Reading the interface of a minibinder against a YmgB/AriR protein

The starting design is a 92-residue minibinder that lays its second and third helices against a largely helical patch of its target, a YmgB/AriR family biofilm development regulator from Pantoea. All structures and changes in binding here are computed, not measured.

Target: MQQTLITSEYEMSAFLQAFDERYDDEKRVLSEAVVFLLARSGRASRKAILLYLIAELEGTQDVIRLNVLRSCLELVTRPADYTDN

Starting binder: MELSYEEKRRIARRQFRRYLRRHADEESGRFLAEQKDIIIEAFLILYFEDGGPPDPDELEEEFESFLSRLIRIYERQYRLFRRELRRRRRRQ

Backbone model:
Amino acid sequence: MQQTLITSEYEMSAFLQAFDERYDDEKRVLSEAVVFLLARSGRASRKAILLYLIAELEGTQDVIRLNVLRSCLELVTRPADYTDN
Amino acid sequence: MELSYEEKRRIARRQFRRYLRRHADEESGRFLAEQKDIIIEAFLILYFEDGGPPDPDELEEEFESFLSRLIRIYERQYRLFRRELRRRRRRQ
Repeated sequence: MQQTLITSEYEMSAFLQAFDERYDDEKRVLSEAVVFLLARSGRASRKAILLYLIAELEGTQDVIRLNVLRSCLELVTRPADYTDN
Repeated sequence: MELSYEEKRRIARRQFRRYLRRHADEESGRFLAEQKDIIIEAFLILYFEDGGPPDPDELEEEFESFLSRLIRIYERQYRLFRRELRRRRRRQ
């Protein structure tokens, strides 16, 4: 995850465009997280997105959604300086 | 003074190994070991992104708390999976 703070829909679009096209379900979940956080506090930090995902993981009763949320954790936790592998 | 990414990662890895030694024979411990990289990076985001490391004892408590949340998620996933298998058996 390259960007640490999102404060607008423009920045949200840039954040989501950084992920590969095959992550369509993950992008949908991350978009939901950012929209929620922007509505709640006007900002969506990397930490806040991660906490949102953890709370969703704790509350889900759907195995398919759980797998998508775990994939979202992987996308969000990638180090900023890590570019290979 | 702020620690480098590699120094922060080294600290988190040490705490993760300590936790695994205490839980080495538990299914949840094996699950956590499989998720090592995600857990370490998530901890760095949650704990180090806005500052330096706290007192070593606080760091250990925070890591334990974080891992406890992840263990509860794993246990919930297992229960949901078993419930789905039982539903399929009854339909057949």

Helix 2 of the binder rests on the target's Lys47, Leu50, Leu51 and Thr77, with a salt bridge from Glu49 to target Arg46. Helix 3 covers the target's Leu57, Gln61 and Leu66, with another from Arg69 to target Glu58. Mutations always refer to the binder, and each variant is compared with the current lead, initially this design.

What does R72K do to complex formation? The binder's Arg72, on helix 3, has no lasting contact with the target.

Prediction: Complex formation is essentially unaffected, and the lead stays. Lysine keeps the charge and makes no steady contact either.

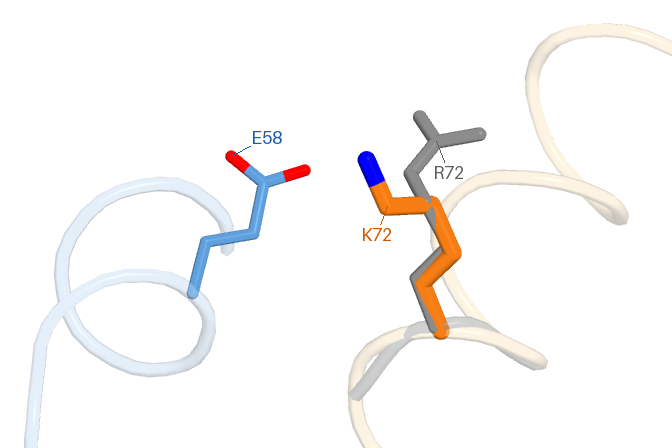
R72K near target Glu58, with the old side chain in gray, the new in orange and target residues in blue. In every panel, a dashed line is a polar contact in that particular model; the text follows the consensus of the predictions, so the two can differ.

If we swap in L46D/Q77E, does the binder hold on any differently? Its Leu46 sits against target Lys47, Leu50 and Leu51, and its Gln77 against target Leu66.

Prediction: Yes, it loses much of its hold, and no reliable pose emerges. Putting charge against leucines is probably costly, though either mutation could be responsible.

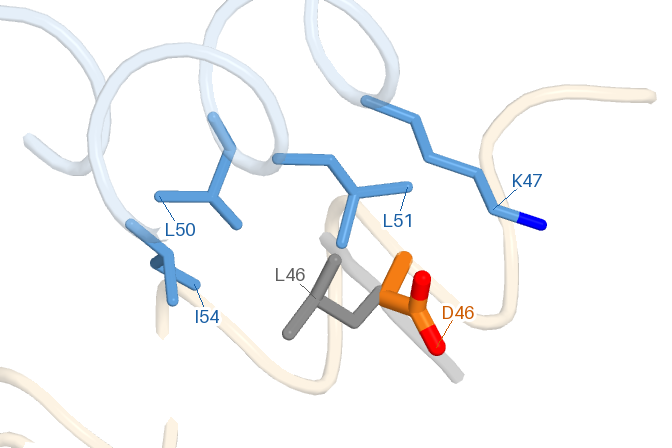
L46D with target Lys47, Leu50, Leu51 and Ile54.

Would I45T/R76F compromise the hold? The binder's Ile45 nestles among target Arg46, Lys47, Leu50 and Thr77, while its Arg76 hydrogen-bonds to the backbone of target Thr60.

Prediction: Yes, it likely would, and the pose becomes uncertain. Threonine offers less nonpolar surface and phenylalanine cannot donate that hydrogen bond, so both may contribute.

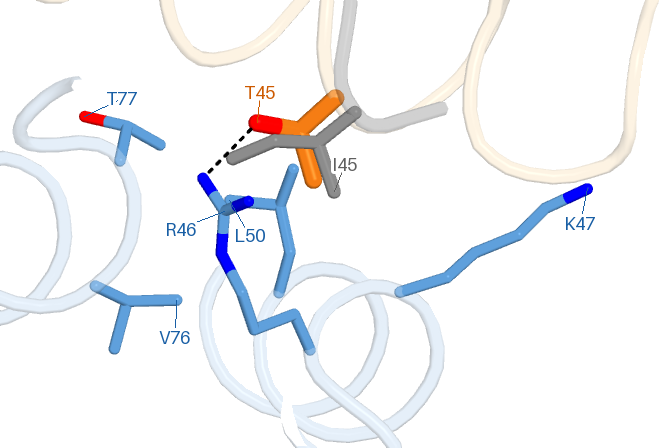
I45T with target Arg46, Lys47, Leu50 and Thr77.

Does D37R/L46I gain or lose affinity? On helix 2, Asp37 makes no steady contact, while Leu46 meets target Lys47, Leu50 and Leu51.

Prediction: It gains affinity and becomes the current lead. Arg37 forms a salt bridge with target Glu74 and hydrogen-bonds to the backbone of target Thr77, while Ile46 keeps leucine's partners. Reversing a charge near a glutamate is a plausible cause, but neither mutation is tested alone.

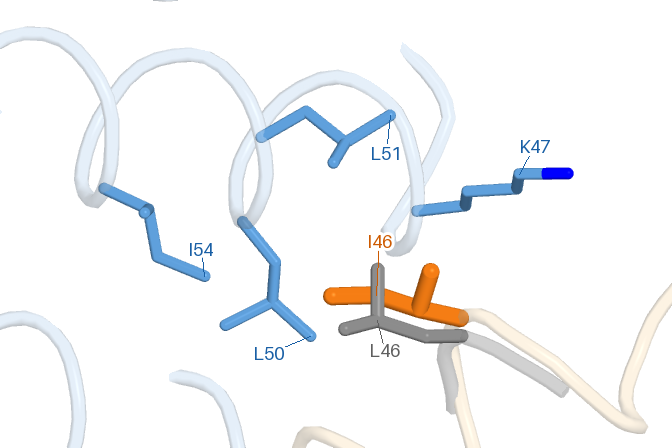
L46I with target Lys47, Leu50, Leu51 and Ile54.

How does L70M affect complex formation? The binder's Leu70, on helix 3, leans on target Ile54.

Prediction: Complex formation is favoured, and Met70 is carried forward. It touches the same isoleucine, so the contacts do not explain the gain. Flexible methionine may simply fit better.

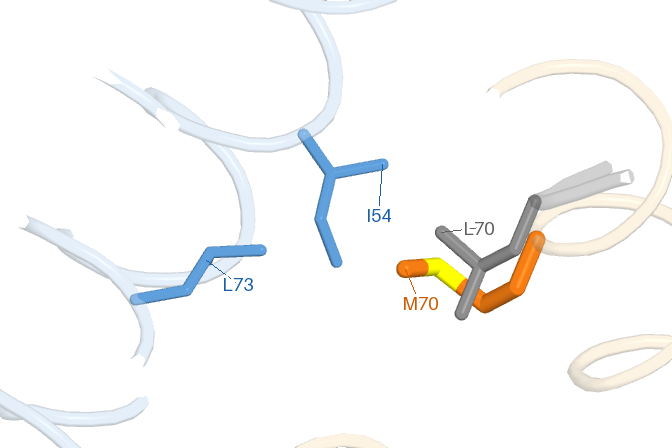
L70M with target Ile54 and Leu73.

With I38T/F81M swapped in, does the grip change? The binder's Ile38 lies against target Leu73 and Glu74, and its Phe81 only grazes target Val63.

Prediction: Yes, it holds on better, and both mutations join the lead. Thr38 keeps the Leu73 contact, and Met81 brushes target Val63 and Asn67. The binder's Arg37 gains a hydrogen bond to the backbone of target Glu74, and its Gln77 one to target Asn67. Smaller threonine may make room for Arg37, though the credit cannot be divided.

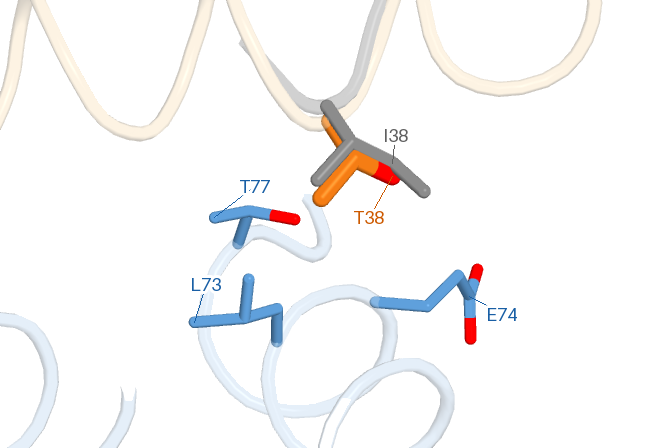
I38T with target Leu73, Glu74 and Thr77.

Is F31D/M70R likely to compromise the hold? The binder's Phe31 rests on target Arg70, and its Met70 on target Ile54.

Prediction: Yes, severely. Asp31 finds no steady partner, the binder's new Arg70 hardly reaches Ile54, and its Arg37 loses the salt bridge. Trading two nonpolar side chains for charged ones probably undermines the packing.

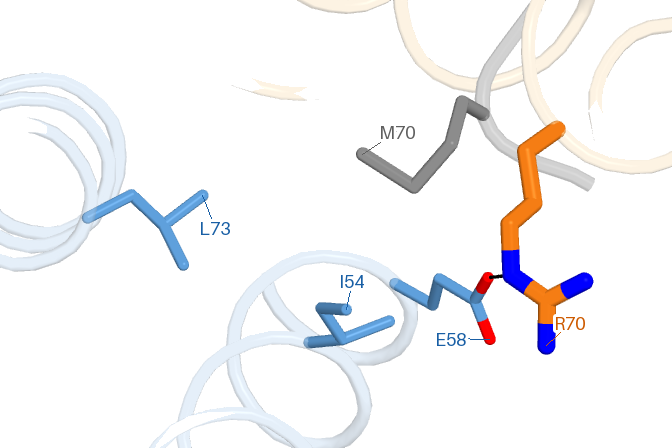
M70R with target Ile54, Glu58 and Leu73.

Does affinity rise or fall with Q35A/E41I? On helix 2, Gln35 touches target Arg70 and Glu41 touches target Thr77.

Prediction: It falls. Ile41 still meets Thr77, but Ala35 no longer reaches Arg70. The binder's Phe31 also leaves that arginine and its Arg37 parts from target Glu74, suggesting that this end of the helix loosens.

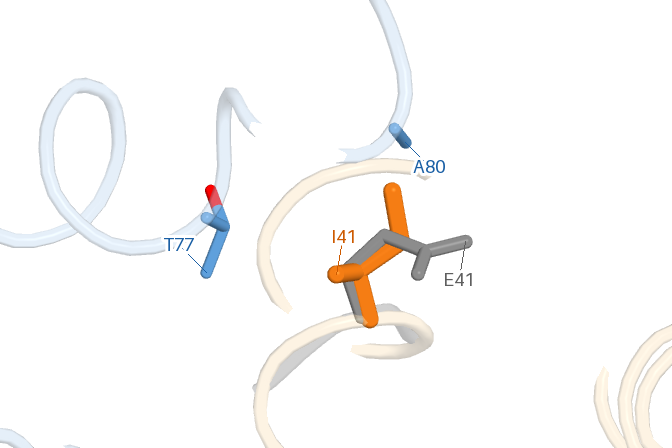
E41I with target Thr77 and Ala80.

What happens to complex formation with D50Y/F66L? The binder's Asp50, in a loop, forms a salt bridge with target Lys47, and its Phe66 presses on target Ile54.

Prediction: Complex formation is strongly disfavoured. Tyr50 touches the lysine but cannot pair with its charge, and the binder's Leu66 falls short of Ile54. Either loss could matter.

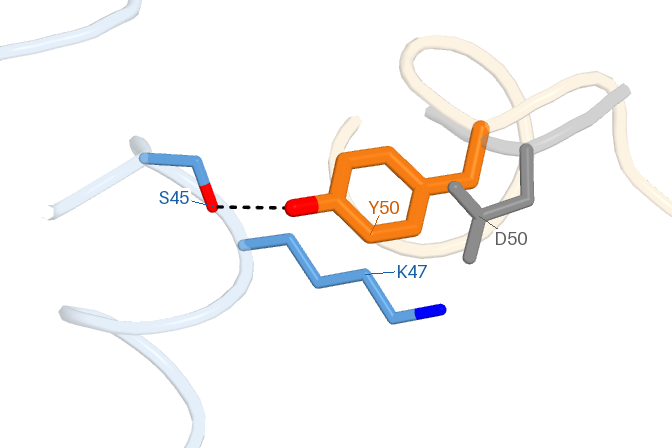
D50Y with target Ser45 and Lys47.

If we introduce Q77D, does the binder hold on differently? Its Gln77 sits on target Leu66, hydrogen-bonding to that residue's backbone and to target Asn67.

Prediction: Not really, so the lead keeps glutamine. Asp77 still touches Leu66 but exchanges the hydrogen bonds for a salt bridge with target Arg70, apparently an even trade.

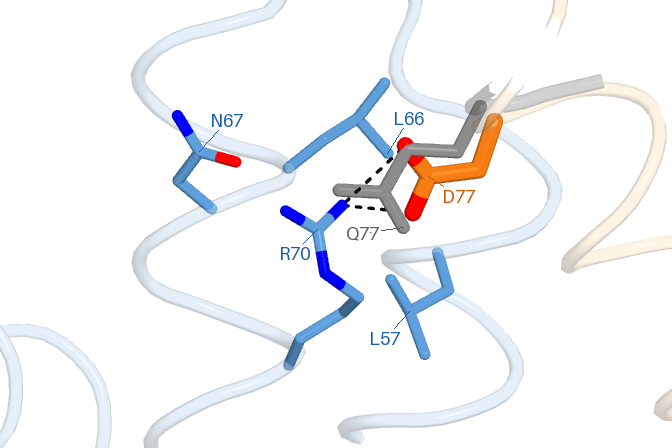
Q77D with target Leu66, Asn67 and Arg70.

Would F31A/I45N put the hold at risk? The binder's Phe31 covers target Arg70, and its Ile45 contacts target Arg46, Leu50 and Thr77.

Prediction: Yes, the hold probably weakens. Ala31 just skims Arg70, and Asn45 loses Thr77. As in the earlier variants at these positions, reduced nonpolar packing is a likely reason.

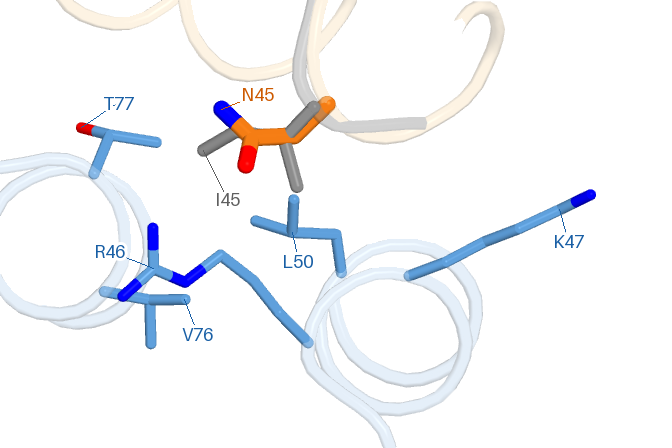
I45N with target Arg46, Lys47, Leu50 and Thr77.

Does Q35W gain affinity or lose it? The binder's Gln35 lies against target Arg70.

Prediction: It loses affinity. Trp35 touches both Arg70 and Glu74 on the target, but the binder's Arg37 gives up its hydrogen bond to the Glu74 backbone. The large ring may crowd this polar corner.

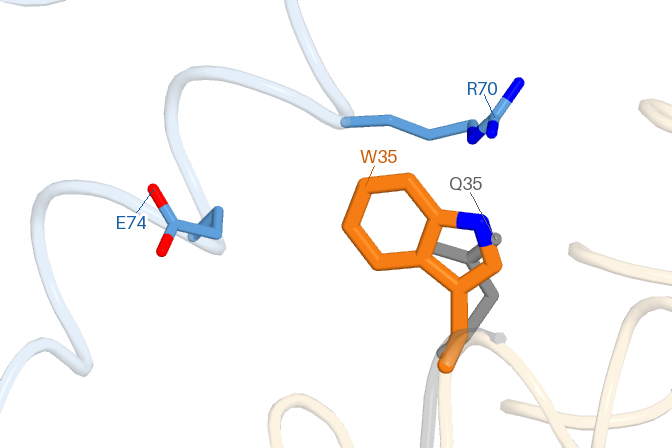
Q35W with target Arg70 and Glu74.

How does complex formation respond to R76W/L80F? On helix 3, Arg76 hydrogen-bonds to the backbone of target Leu57 and Thr60, and Leu80 touches target Gln61.

Prediction: Complex formation is disfavoured. Phe80 spreads onto target Val63 and Leu66, but Trp76 merely brushes Gln61. The added packing seems not to repay the lost hydrogen bonds.

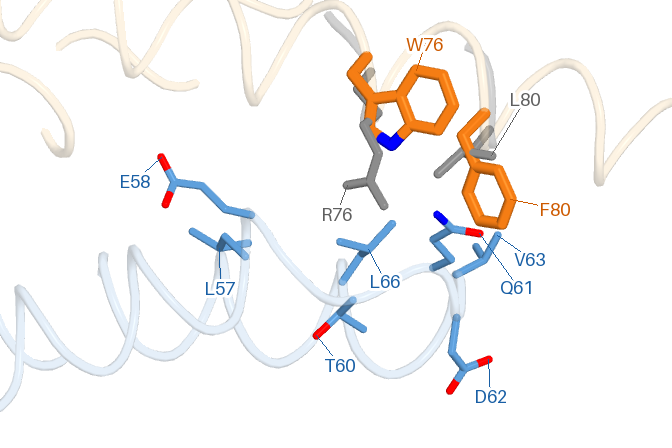
R76W/L80F with target Leu57, Thr60, Gln61, Val63 and Leu66.

Does swapping in D57A alter the grip? The binder's Asp57, on helix 3, has no steady partner on the target.

Prediction: No, it is much as before, and the lead is unchanged. Alanine makes no contact either, as expected away from the interface.

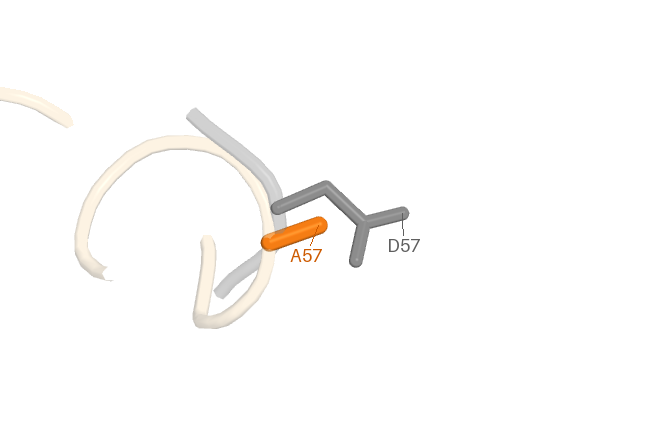
D57A, with no target residue close enough to draw.

Would A42M/I73W compromise the hold? The binder's Ala42 lightly touches target Leu50 and Thr77, and its Ile73 fits against target Leu57 and Glu58.

Prediction: Yes, by a wide margin. Met42 reaches target Leu50 and Leu73, but Trp73 loses Leu57 and scarcely meets Glu58. The binder's Phe66 and Arg69 also come off target Ile54, so the extra bulk may be prying helix 3 away.

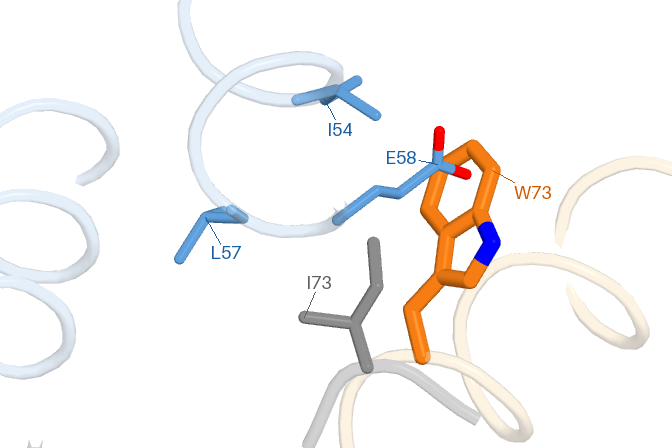
I73W with target Ile54, Leu57 and Glu58.

Is affinity gained or lost with E41Q/R76M? The binder's Glu41 rests on target Thr77, and its Arg76 bonds to the backbone of target Leu57 and Thr60.

Prediction: Affinity is lost. Gln41 keeps its contact, whereas Met76 makes no steady one. Every replacement of Arg76 accompanies a setback, which points to its hydrogen bonds, although it is never mutated alone.

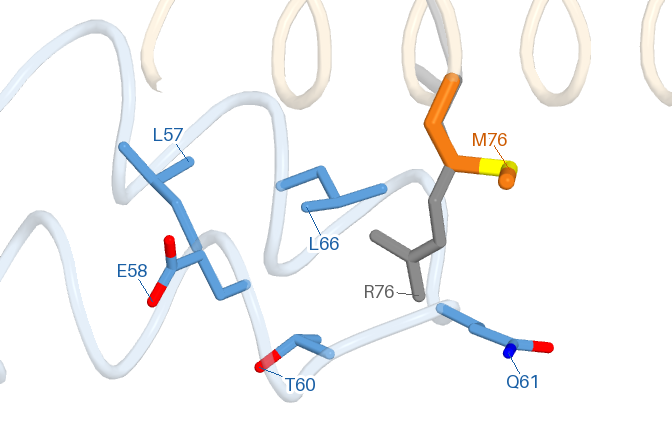
R76M with target Leu57, Thr60 and Gln61.

The best design overall carries D37R/I38T/L46I/L70M/F81M. It is predicted to bind far better than the starting design, with a confidently modelled interface.

Final binder: MELSYEEKRRIARRQFRRYLRRHADEESGRFLAEQKRTIIEAFLIIYFEDGGPPDPDELEEEFESFLSRMIRIYERQYRLMRRELRRRRRRQ

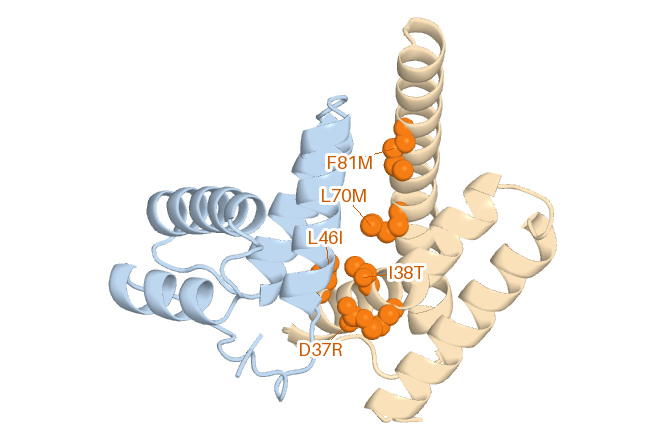
The final complex, with the target in pale blue, the binder in pale orange and side chains that differ from the start as orange spheres.

What does this target want? The predictions favour a nonpolar centre: binder Ile45 and Ile46 around target Leu50, binder Phe66 and Met70 on target Ile54, and binder Ile73 on target Leu57. Alongside it, binder Phe31 and Gln35 cover target Arg70.

Around that centre, they favour matched polar partners: binder Arg37 for target Glu74, binder Asp50 for target Lys47, binder Arg69 for target Glu58, and binder Arg76 for the backbone of target Leu57 and Thr60. Binder position 77 accepts glutamine or aspartate, while positions 57 and 72 tolerate the changes tried.

The predictions argue against polar or charged side chains at binder positions 45, 46 and 70, against stripping the ring from 31 or 66, and against tryptophan at 35, 73 or 76. Most of these lessons come from paired mutations, so they describe the pattern more firmly than any single residue's share.